# Designing a minibinder for Vankyrin-b2.1

The target is Vankyrin-b2.1.

Target sequence: MYKLVRTGEYETLRSRIPSWLFDSFNYFRKMGNSACKDLFDRDDRTGDTIFHELAKIGGLIVLNRIQERTPGPFVDLLRIKNHEGELCTHVVANYHNGLRAILLIDVLVLLGADLNGRNFCAGETVLHRSVHNGDAPLAKWLCEQPQINLNARNNNGLTAYQIANERNDGDLKEILRKAEENCEEPQGTSSDESDESDGSDESNEEW

Starting binder: MDELYAEAFKKVLKIADLLEKLSPENREKAEEIYDRRFADVYQKAMFGEGSKEEIAEEHSRKLDEFIALLEKALAKENQ

Predicted starting complex, target first:
């Protein structure tokens, strides 16, 4: 592969491949060098569980088969953060958007994922991430979930609404405004992070 | 194994080229179809359900089938 594209053209060719396709191919190449034979194994380099890997490649059918065959909760496994400090729900939002991200997160929640789980680096929920990504369909769907914590604050003390407001994204602002009907907009919010999250993350969440 | 993955990557490049030529609606459908068609071979690779060579050959065959599907869809768009 690399030998076939040895000039700067490799970077150009690779950039034309959709992420879901390229990541899927790299998974098969990786499996040729080693195999994950236990659902609960972690990748030694990335710290990824199988749920992180399935989130990355958009493996909705495999996730559904896991749910159907082993319906018991995978809460402990789904609480694991990889070496980047990401939950599998964050990985979905990083690699997918819109309806596909919704379907993937929906199945992960059914398996026991915490929709309000916070990543390590920024203390952010997947709702924060969807707003950063400009993913209005995902943000709307997340806001409609009964378990969603609309008042969650990241390490900078910001809710998802406050991030949408700073972005001046009309669709996201309207979605989150409707969801947070009783929230007041903060005034110059840069300083209010003293409350909680402080970077101690894995045991700091309710789960 | 390296030759199988080198040939598979050429097919991935072909698929990317076809996806770029498709309408946005059909590109979205293609991603969904990909997930459905590749779920079995992905699961086999994940749980070691066959030799690595057998899984790589199945994956390559699935790529050929997907290319043919995309070529058919593109031909239909150009009618």
């Amino acid at each position: 592969m690399y030998k076939l594209v040895r000039t700067g053209e490799y970077e150009t060719l690779r950039s034309r491949i959709p992420s879901w396709l390229f990541d899927s191919f790299n998974y098969f190449r990786k499996m040729g060098n080693s195999a994950c034979k236990d659902l609960f194994d972690r990748d030694d380099r990335t710290g990824d569980t199988i749920f992180h890997e399935l989130a990355k490649i958009g493996g909705l059918i495999v996730l559904n088969r896991i749910q159907e065959r082993t319906p018991g909760p995978f809460v402990d496994l789904l609480r694991i953060k990889n070496h980047e400090g990401e939950l599998c729900t964050h990985v979905v939002a990083n690699y997918h958007n819109g309806l596909r991200a919704i379907l993937l997160i929906d199945v992960l929640v059914l398996l026991g994922a915490d929709l309000n789980g916070r990543n390590f680096c920024a203390g952010e929920t997947v709702l924060h991430r969807s707003v950063h990504n400009g993913d209005a369909p995902l943000a709307k769907w997340l806001c409609e979930q009964p378990q969603i914590n609309l008042n969650a604050r990241n390490n900078n003390g910001l809710t998802a609404y406050q991030i949408a407001n700073e972005r001046n994204d009309g669709d996201l602002k309207e979605i989150l405004r409707k969801a947070e009907e009783n929230c007041e907009e903060p005034q110059g919010t840069s300083s209010d992070e003293s409350d909680e999250s402080d970077g101690s993350d894995e045991s700091n969440e309710e789960w | 194994m390296d030759e199988l993955y080198a040939e598979a990557f050429k097919k991935v490049l072909k698929i990317a080229d076809l996806l770029e030529k498709l309408s946005p609606e059909n590109r979205e459908k293609a991603e969904e179809i990909y997930d459905r068609r590749f779920a079995d071979v992905y699961q086999k690779a994940m749980f070691g359900e066959g030799s690595k060579e057998e899984i790589a050959e199945e994956h390559s065959r699935k790529l050929d089938e997907f290319i043919a599907l995309l070529e058919k869809a593109l031909a239909k768009e150009n009618q």

All structures and binding outcomes here are computed predictions, not measurements.

## 1. M46K

Met46, in the binder's second helix, rests against the target's Tyr27, Ile50 and Leu54. What does M46K do there? Predicted binding is far weaker, and the binder cannot be reliably placed. In this sequence, lysine may not make up for methionine's hydrophobic contacts.

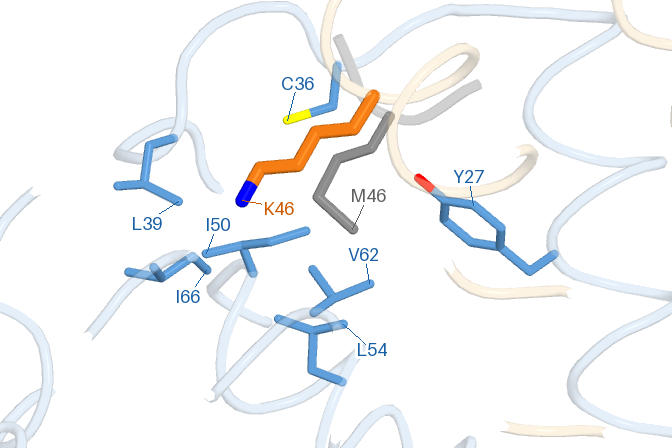
M46K laid onto the earlier pose near the target's Tyr27, Ile50 and Leu54, with the old side chain gray, the new one orange and target residues blue. Dashes in these pictures mark polar contacts in a single prediction; a bond that most other predictions lack is treated as absent in the text.

## 2. L13Y and D17Y

In the first helix, the binder's Leu13 touches the target's Leu13 and Ile17, while Asp17 forms a salt bridge with target Arg16. How do L13Y and D17Y fare together? They are predicted to impair binding, leaving the pose uncertain. Added bulk or the lost charge could be responsible.

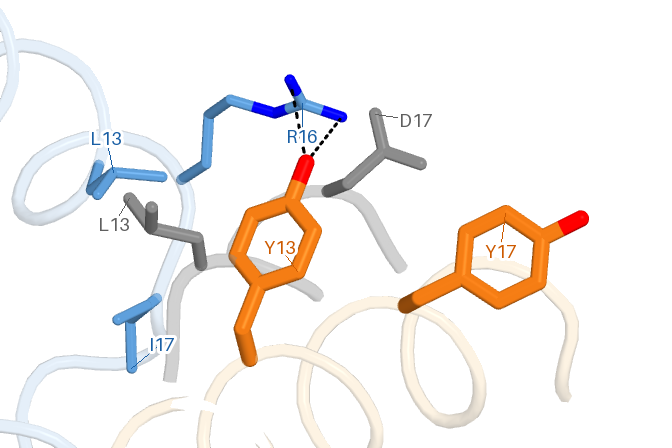
L13Y and D17Y beside the target's Leu13, Arg16 and Ile17.

## 3. K21Q

The binder's Lys21, also in the first helix, has no consistent contact with the target. Does K21Q matter? Predicted binding is essentially unchanged. Glutamine finds no steady partner either, so the baseline, the best design so far, remains the starting sequence.

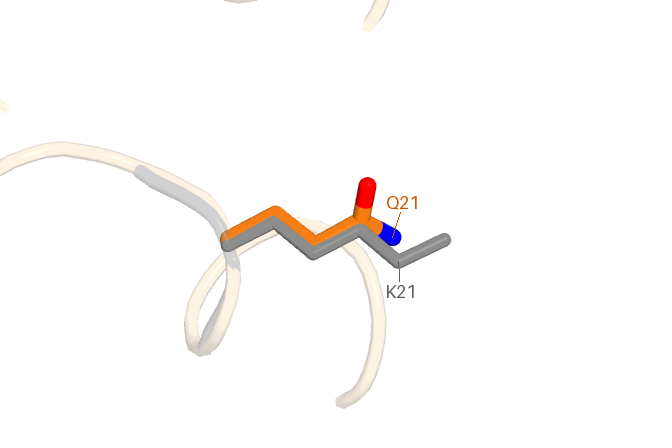
K21Q, with no target residue near enough to draw.

## 4. A45M and M46K

The binder's Ala45 lies against target Phe28 and Met31, next to Met46 on Tyr27, Ile50 and Leu54. What if A45M accompanies M46K? The pair is predicted to bind much more weakly, and no dependable pose emerges. M46K did likewise alone, so we learn little about A45M.

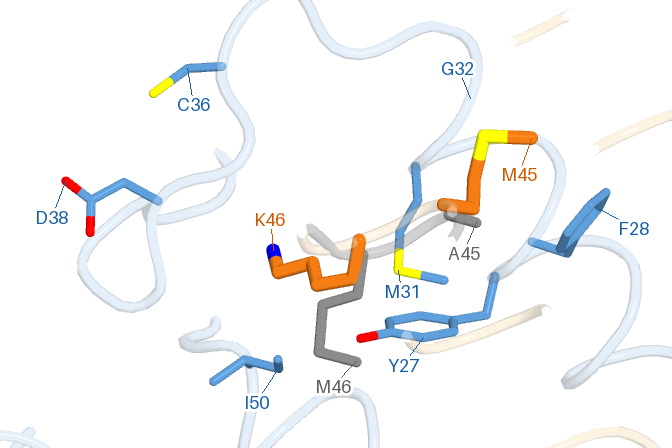
A45M and M46K near the target's Tyr27, Phe28, Met31 and Ile50.

## 5. G48K

Gly48 sits in a binder loop with no lasting target contact. What does G48K bring? Predicted binding holds about level, and the change is not kept. Lys48 hydrogen-bonds to the backbone of target Cys36, apparently for little net gain.

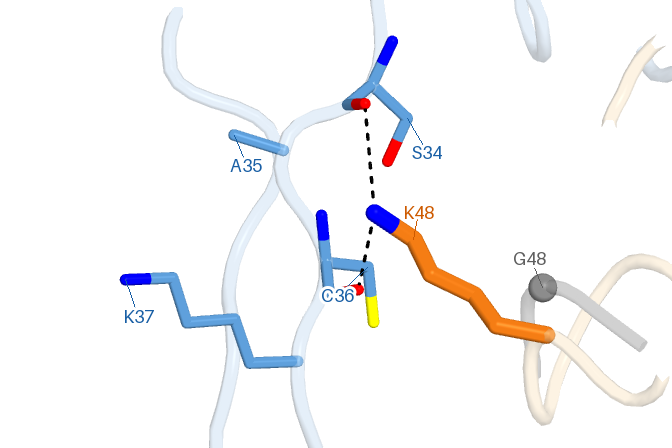
G48K beside the target's Ser34, Ala35, Cys36 and Lys37.

## 6. A39R

Ala39, in the binder's second helix, touches target Ile61. How does A39R sit there? It is predicted to impair binding severely, and the placement becomes unreliable. Arginine may be too large, and its charge may be unwelcome near target Arg65.

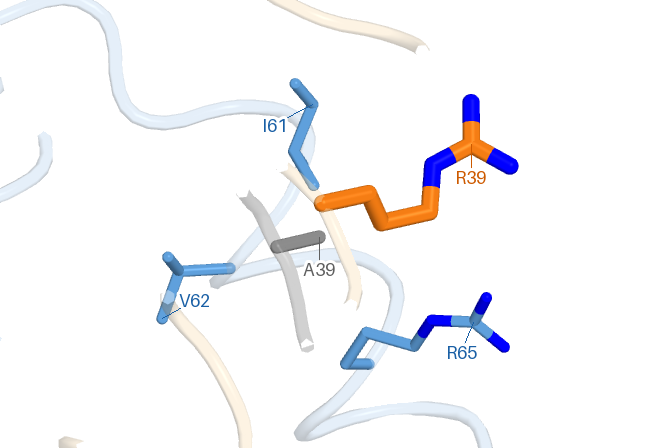
A39R near the target's Ile61, Val62 and Arg65.

## 7. Y5L and E31F

The binder's Tyr5 contacts target Phe28, Arg29 and Gly32, hydrogen-bonding to the backbone of Phe28 and Gly32. Its Glu31 touches target Trp20 and forms a salt bridge with Arg100. What follows from Y5L with E31F? This variant is predicted to bind more tightly and becomes the baseline.

Leu5 keeps only Arg29, while Phe31 settles against Trp20, Gly58, His96 and Arg100. Burying an aromatic ring may be worth more than the salt bridge, though this trial alone cannot separate the two changes.

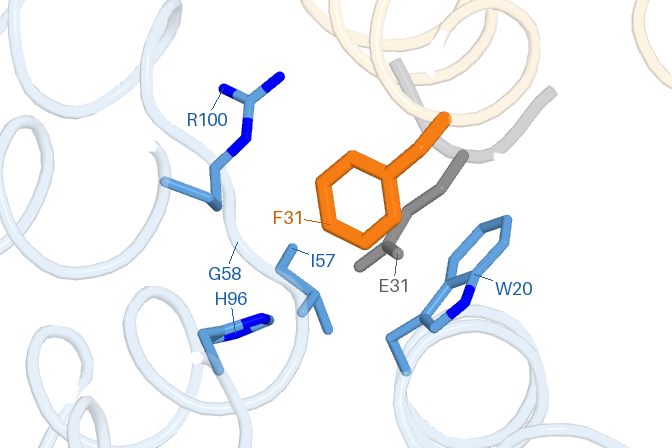
E31F among the target's Trp20, Ile57, Gly58, His96 and Arg100.

## 8. D40R

Asp40, in the binder's second helix, pairs with target Arg65. What happens when D40R reverses the charge? Far weaker binding is predicted, with the pose in doubt. An attraction has probably become a repulsion between arginines.

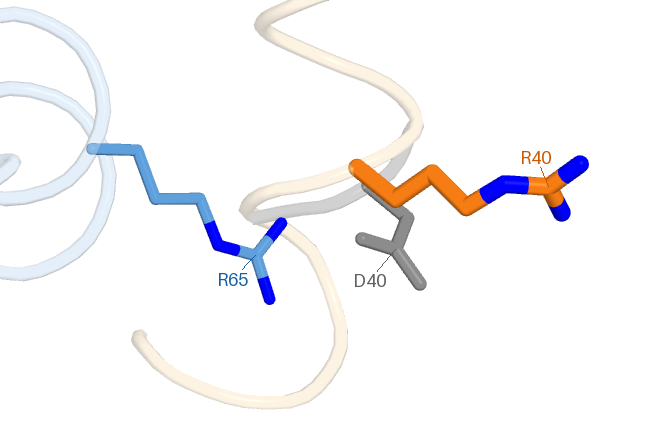
D40R and the target's Arg65.

## 9. L5Y

The binder's Leu5 touches only target Arg29. What does restoring tyrosine with L5Y do? Predicted binding is about the same, so leucine stays. Tyr5 regains its packing and backbone hydrogen bond with target Phe28 and adds a backbone hydrogen bond to target Tyr2, to no clear benefit. This variant differs from the start only by E31F, which points to Phe31 as the source of the gain in trial 7.

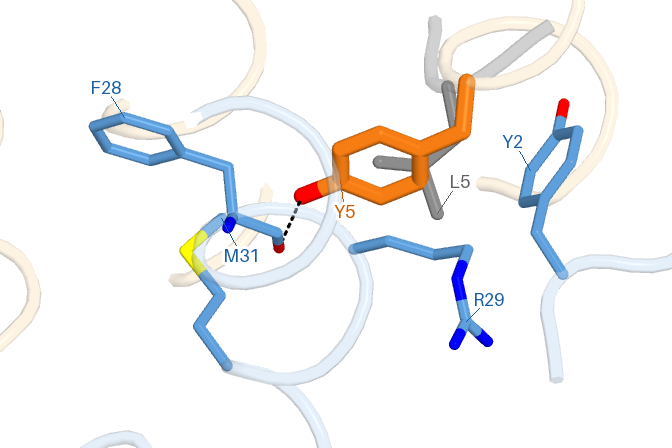
L5Y near the target's Tyr2, Phe28, Arg29 and Met31.

## 10. M46K

The binder's Met46 still lies against target Tyr27, Ile50 and Leu54. How does M46K behave with Leu5 and Phe31 present? Here it is predicted to improve binding, and it joins the baseline.

Lys46 retains Tyr27 and Ile50, makes a backbone hydrogen bond with Tyr27 and forms a salt bridge with target Glu53. The binder's Tyr42 also hydrogen-bonds to Glu53 and reaches Val62, while leaving Ser24 and Phe28. Lysine's hydrocarbon stem can preserve some packing while its tip pairs with the acid. Why does trial 1 differ? Perhaps Phe31 steadies the pose enough for this arrangement to form, but the contacts do not establish that.

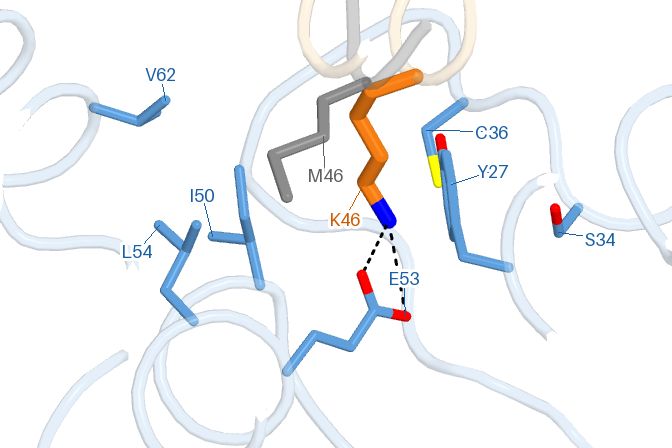
M46K among the target's Tyr27, Ile50, Glu53 and Leu54.

## 11. L5Y

The binder's Leu5 again touches just target Arg29. What does L5Y do alongside Lys46? Predicted binding is stronger, and the baseline now carries Tyr5, Phe31 and Lys46. The tyrosine contacts Phe28 and Arg29 and hydrogen-bonds to the Phe28 backbone. Similar contacts brought no gain in trial 9, so they may count for more once Tyr42 has left Phe28.

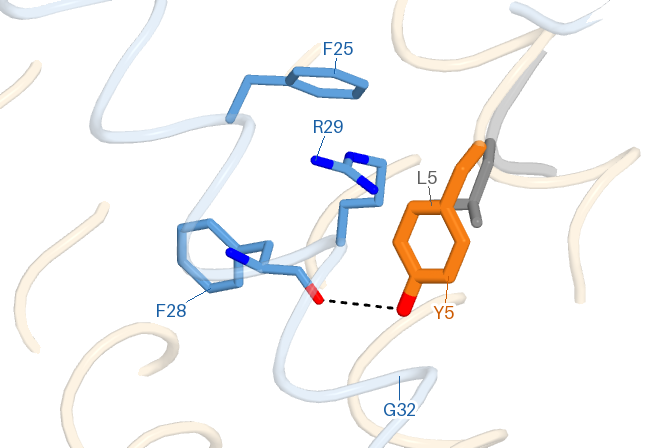
L5Y beside the target's Phe25, Phe28, Arg29 and Gly32.

## 12. G48K

The binder's Gly48 now just grazes target Cys36. What does G48K do in this setting? The variant is predicted to bind more weakly. Lys48 touches target Ala35 and Cys36 and hydrogen-bonds to the Ser34 backbone, so the new contacts do not explain the loss. As in trial 5, they may come at the cost of glycine's freedom in the loop.

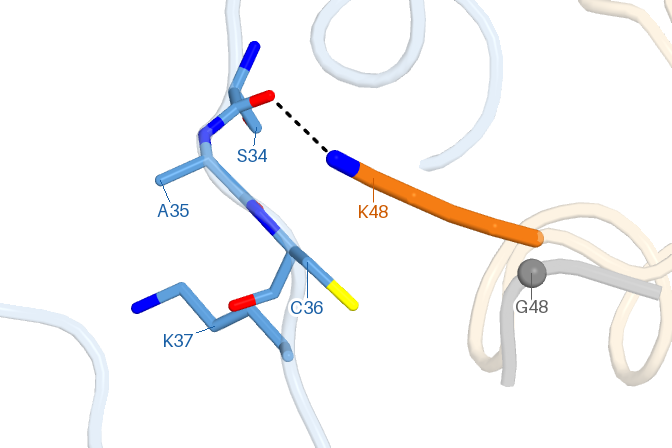
G48K next to the target's Ser34, Ala35, Cys36 and Lys37.

## 13. F9V

Phe9, in the binder's first helix, lies among target Met1, Leu4, Tyr10, Ile17 and Phe25. What comes of F9V? Predicted binding is much weaker. Valine reaches only Phe25, and the binder's Leu13 loses target Ile17. The smaller side chain probably leaves a hydrophobic pocket underfilled.

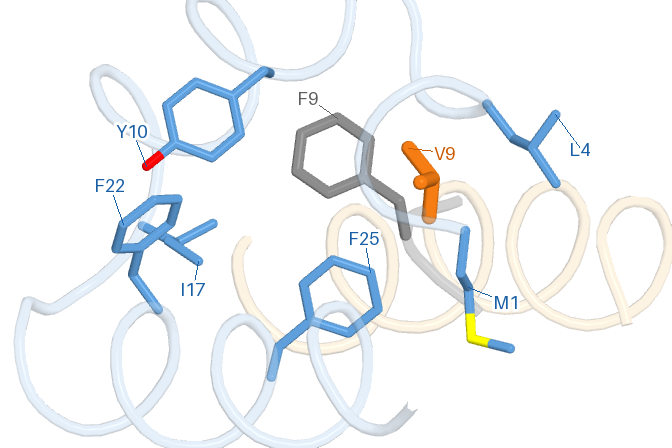
F9V among the target's Met1, Leu4, Tyr10, Ile17 and Phe25.

## 14. A8L

The binder's neighboring Ala8 rests on target Phe25. How does A8L fit? It is predicted to impair binding. Leucine still touches only Phe25, while the binder's Tyr5 loses its packing and hydrogen bond with target Phe28. The extra bulk may nudge this end of the helix away.

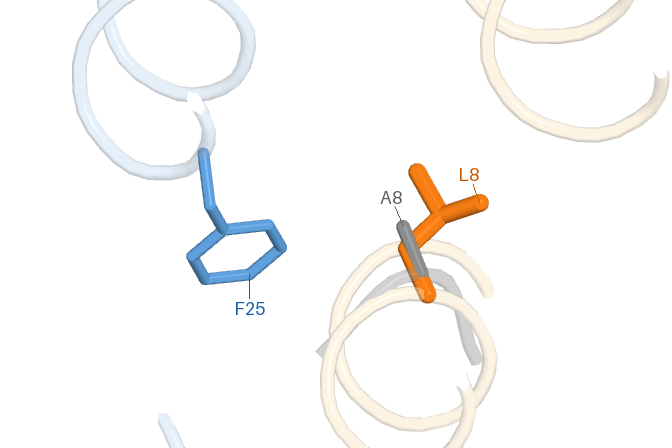
A8L against the target's Phe25.

## 15. D35S

Asp35, in the binder's second helix, touches target Gly59 and Ile61 and hydrogen-bonds to the backbone of Leu60 and Ile61. What is the effect of D35S? Binding is predicted to be far weaker, and no trustworthy pose remains. Aspartate seems suited to the exposed backbone amides at the start of this target helix, which short, neutral serine may serve poorly.

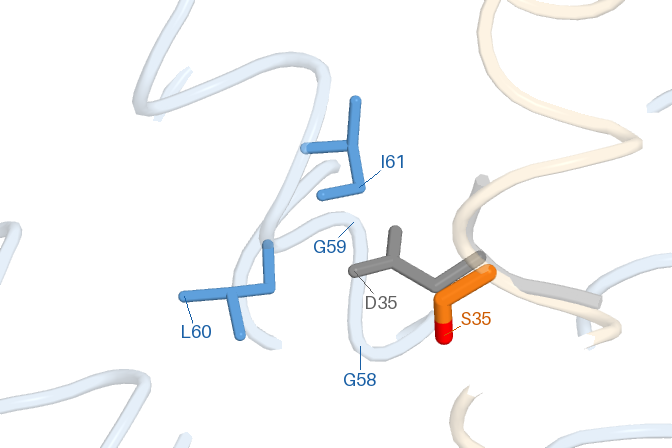
D35S near the target's Gly58, Gly59, Leu60 and Ile61.

## 16. A39R

The binder's Ala39 still touches target Ile61. How does A39R fare with Phe31 and Lys46 in place? Once more, predicted binding is far weaker and the pose unresolved. The repeat suggests a local problem of size or charge.

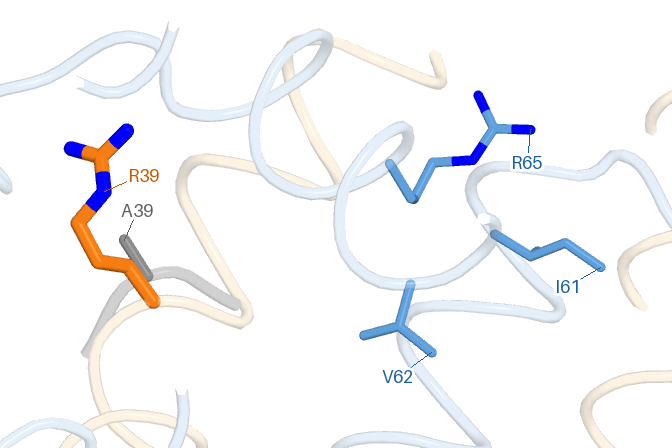
A39R beside the target's Ile61, Val62 and Arg65.

## What this target wants

The best design comes from trial 11. It differs from the start by E31F and M46K and is predicted to bind far more tightly, with a confidently modelled interface.

Final binder: MDELYAEAFKKVLKIADLLEKLSPENREKAFEIYDRRFADVYQKAKFGEGSKEEIAEEHSRKLDEFIALLEKALAKENQ

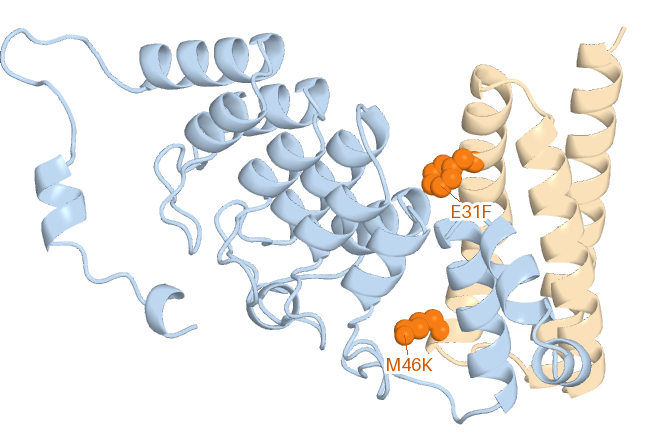
The final complex, with the target pale blue, the binder pale orange and the side chains changed from the start as orange spheres.

On the binder's first helix, the predictions favor a large aromatic at position 9 for the pocket around target Ile17 and Phe25, a small residue at 8, and tyrosine at 5 against target Phe28 when Lys46 is present.

On the second helix, they favor phenylalanine at 31 against target Trp20 and Arg100, aspartate at 35 for the Leu60 and Ile61 backbone, alanine at 39 against Ile61, and an acid at 40 facing Arg65. Lysine at 46, pairing with target Glu53, is favored only in designs that also carry Phe31.

The predictions argue against shrinking the binder's Phe9 or Asp35, enlarging Ala8, placing arginine at 39 or 40, and putting tyrosines at both 13 and 17. Lysine at 48 adds contacts with no predicted gain, so glycine remains the preferred choice in that loop.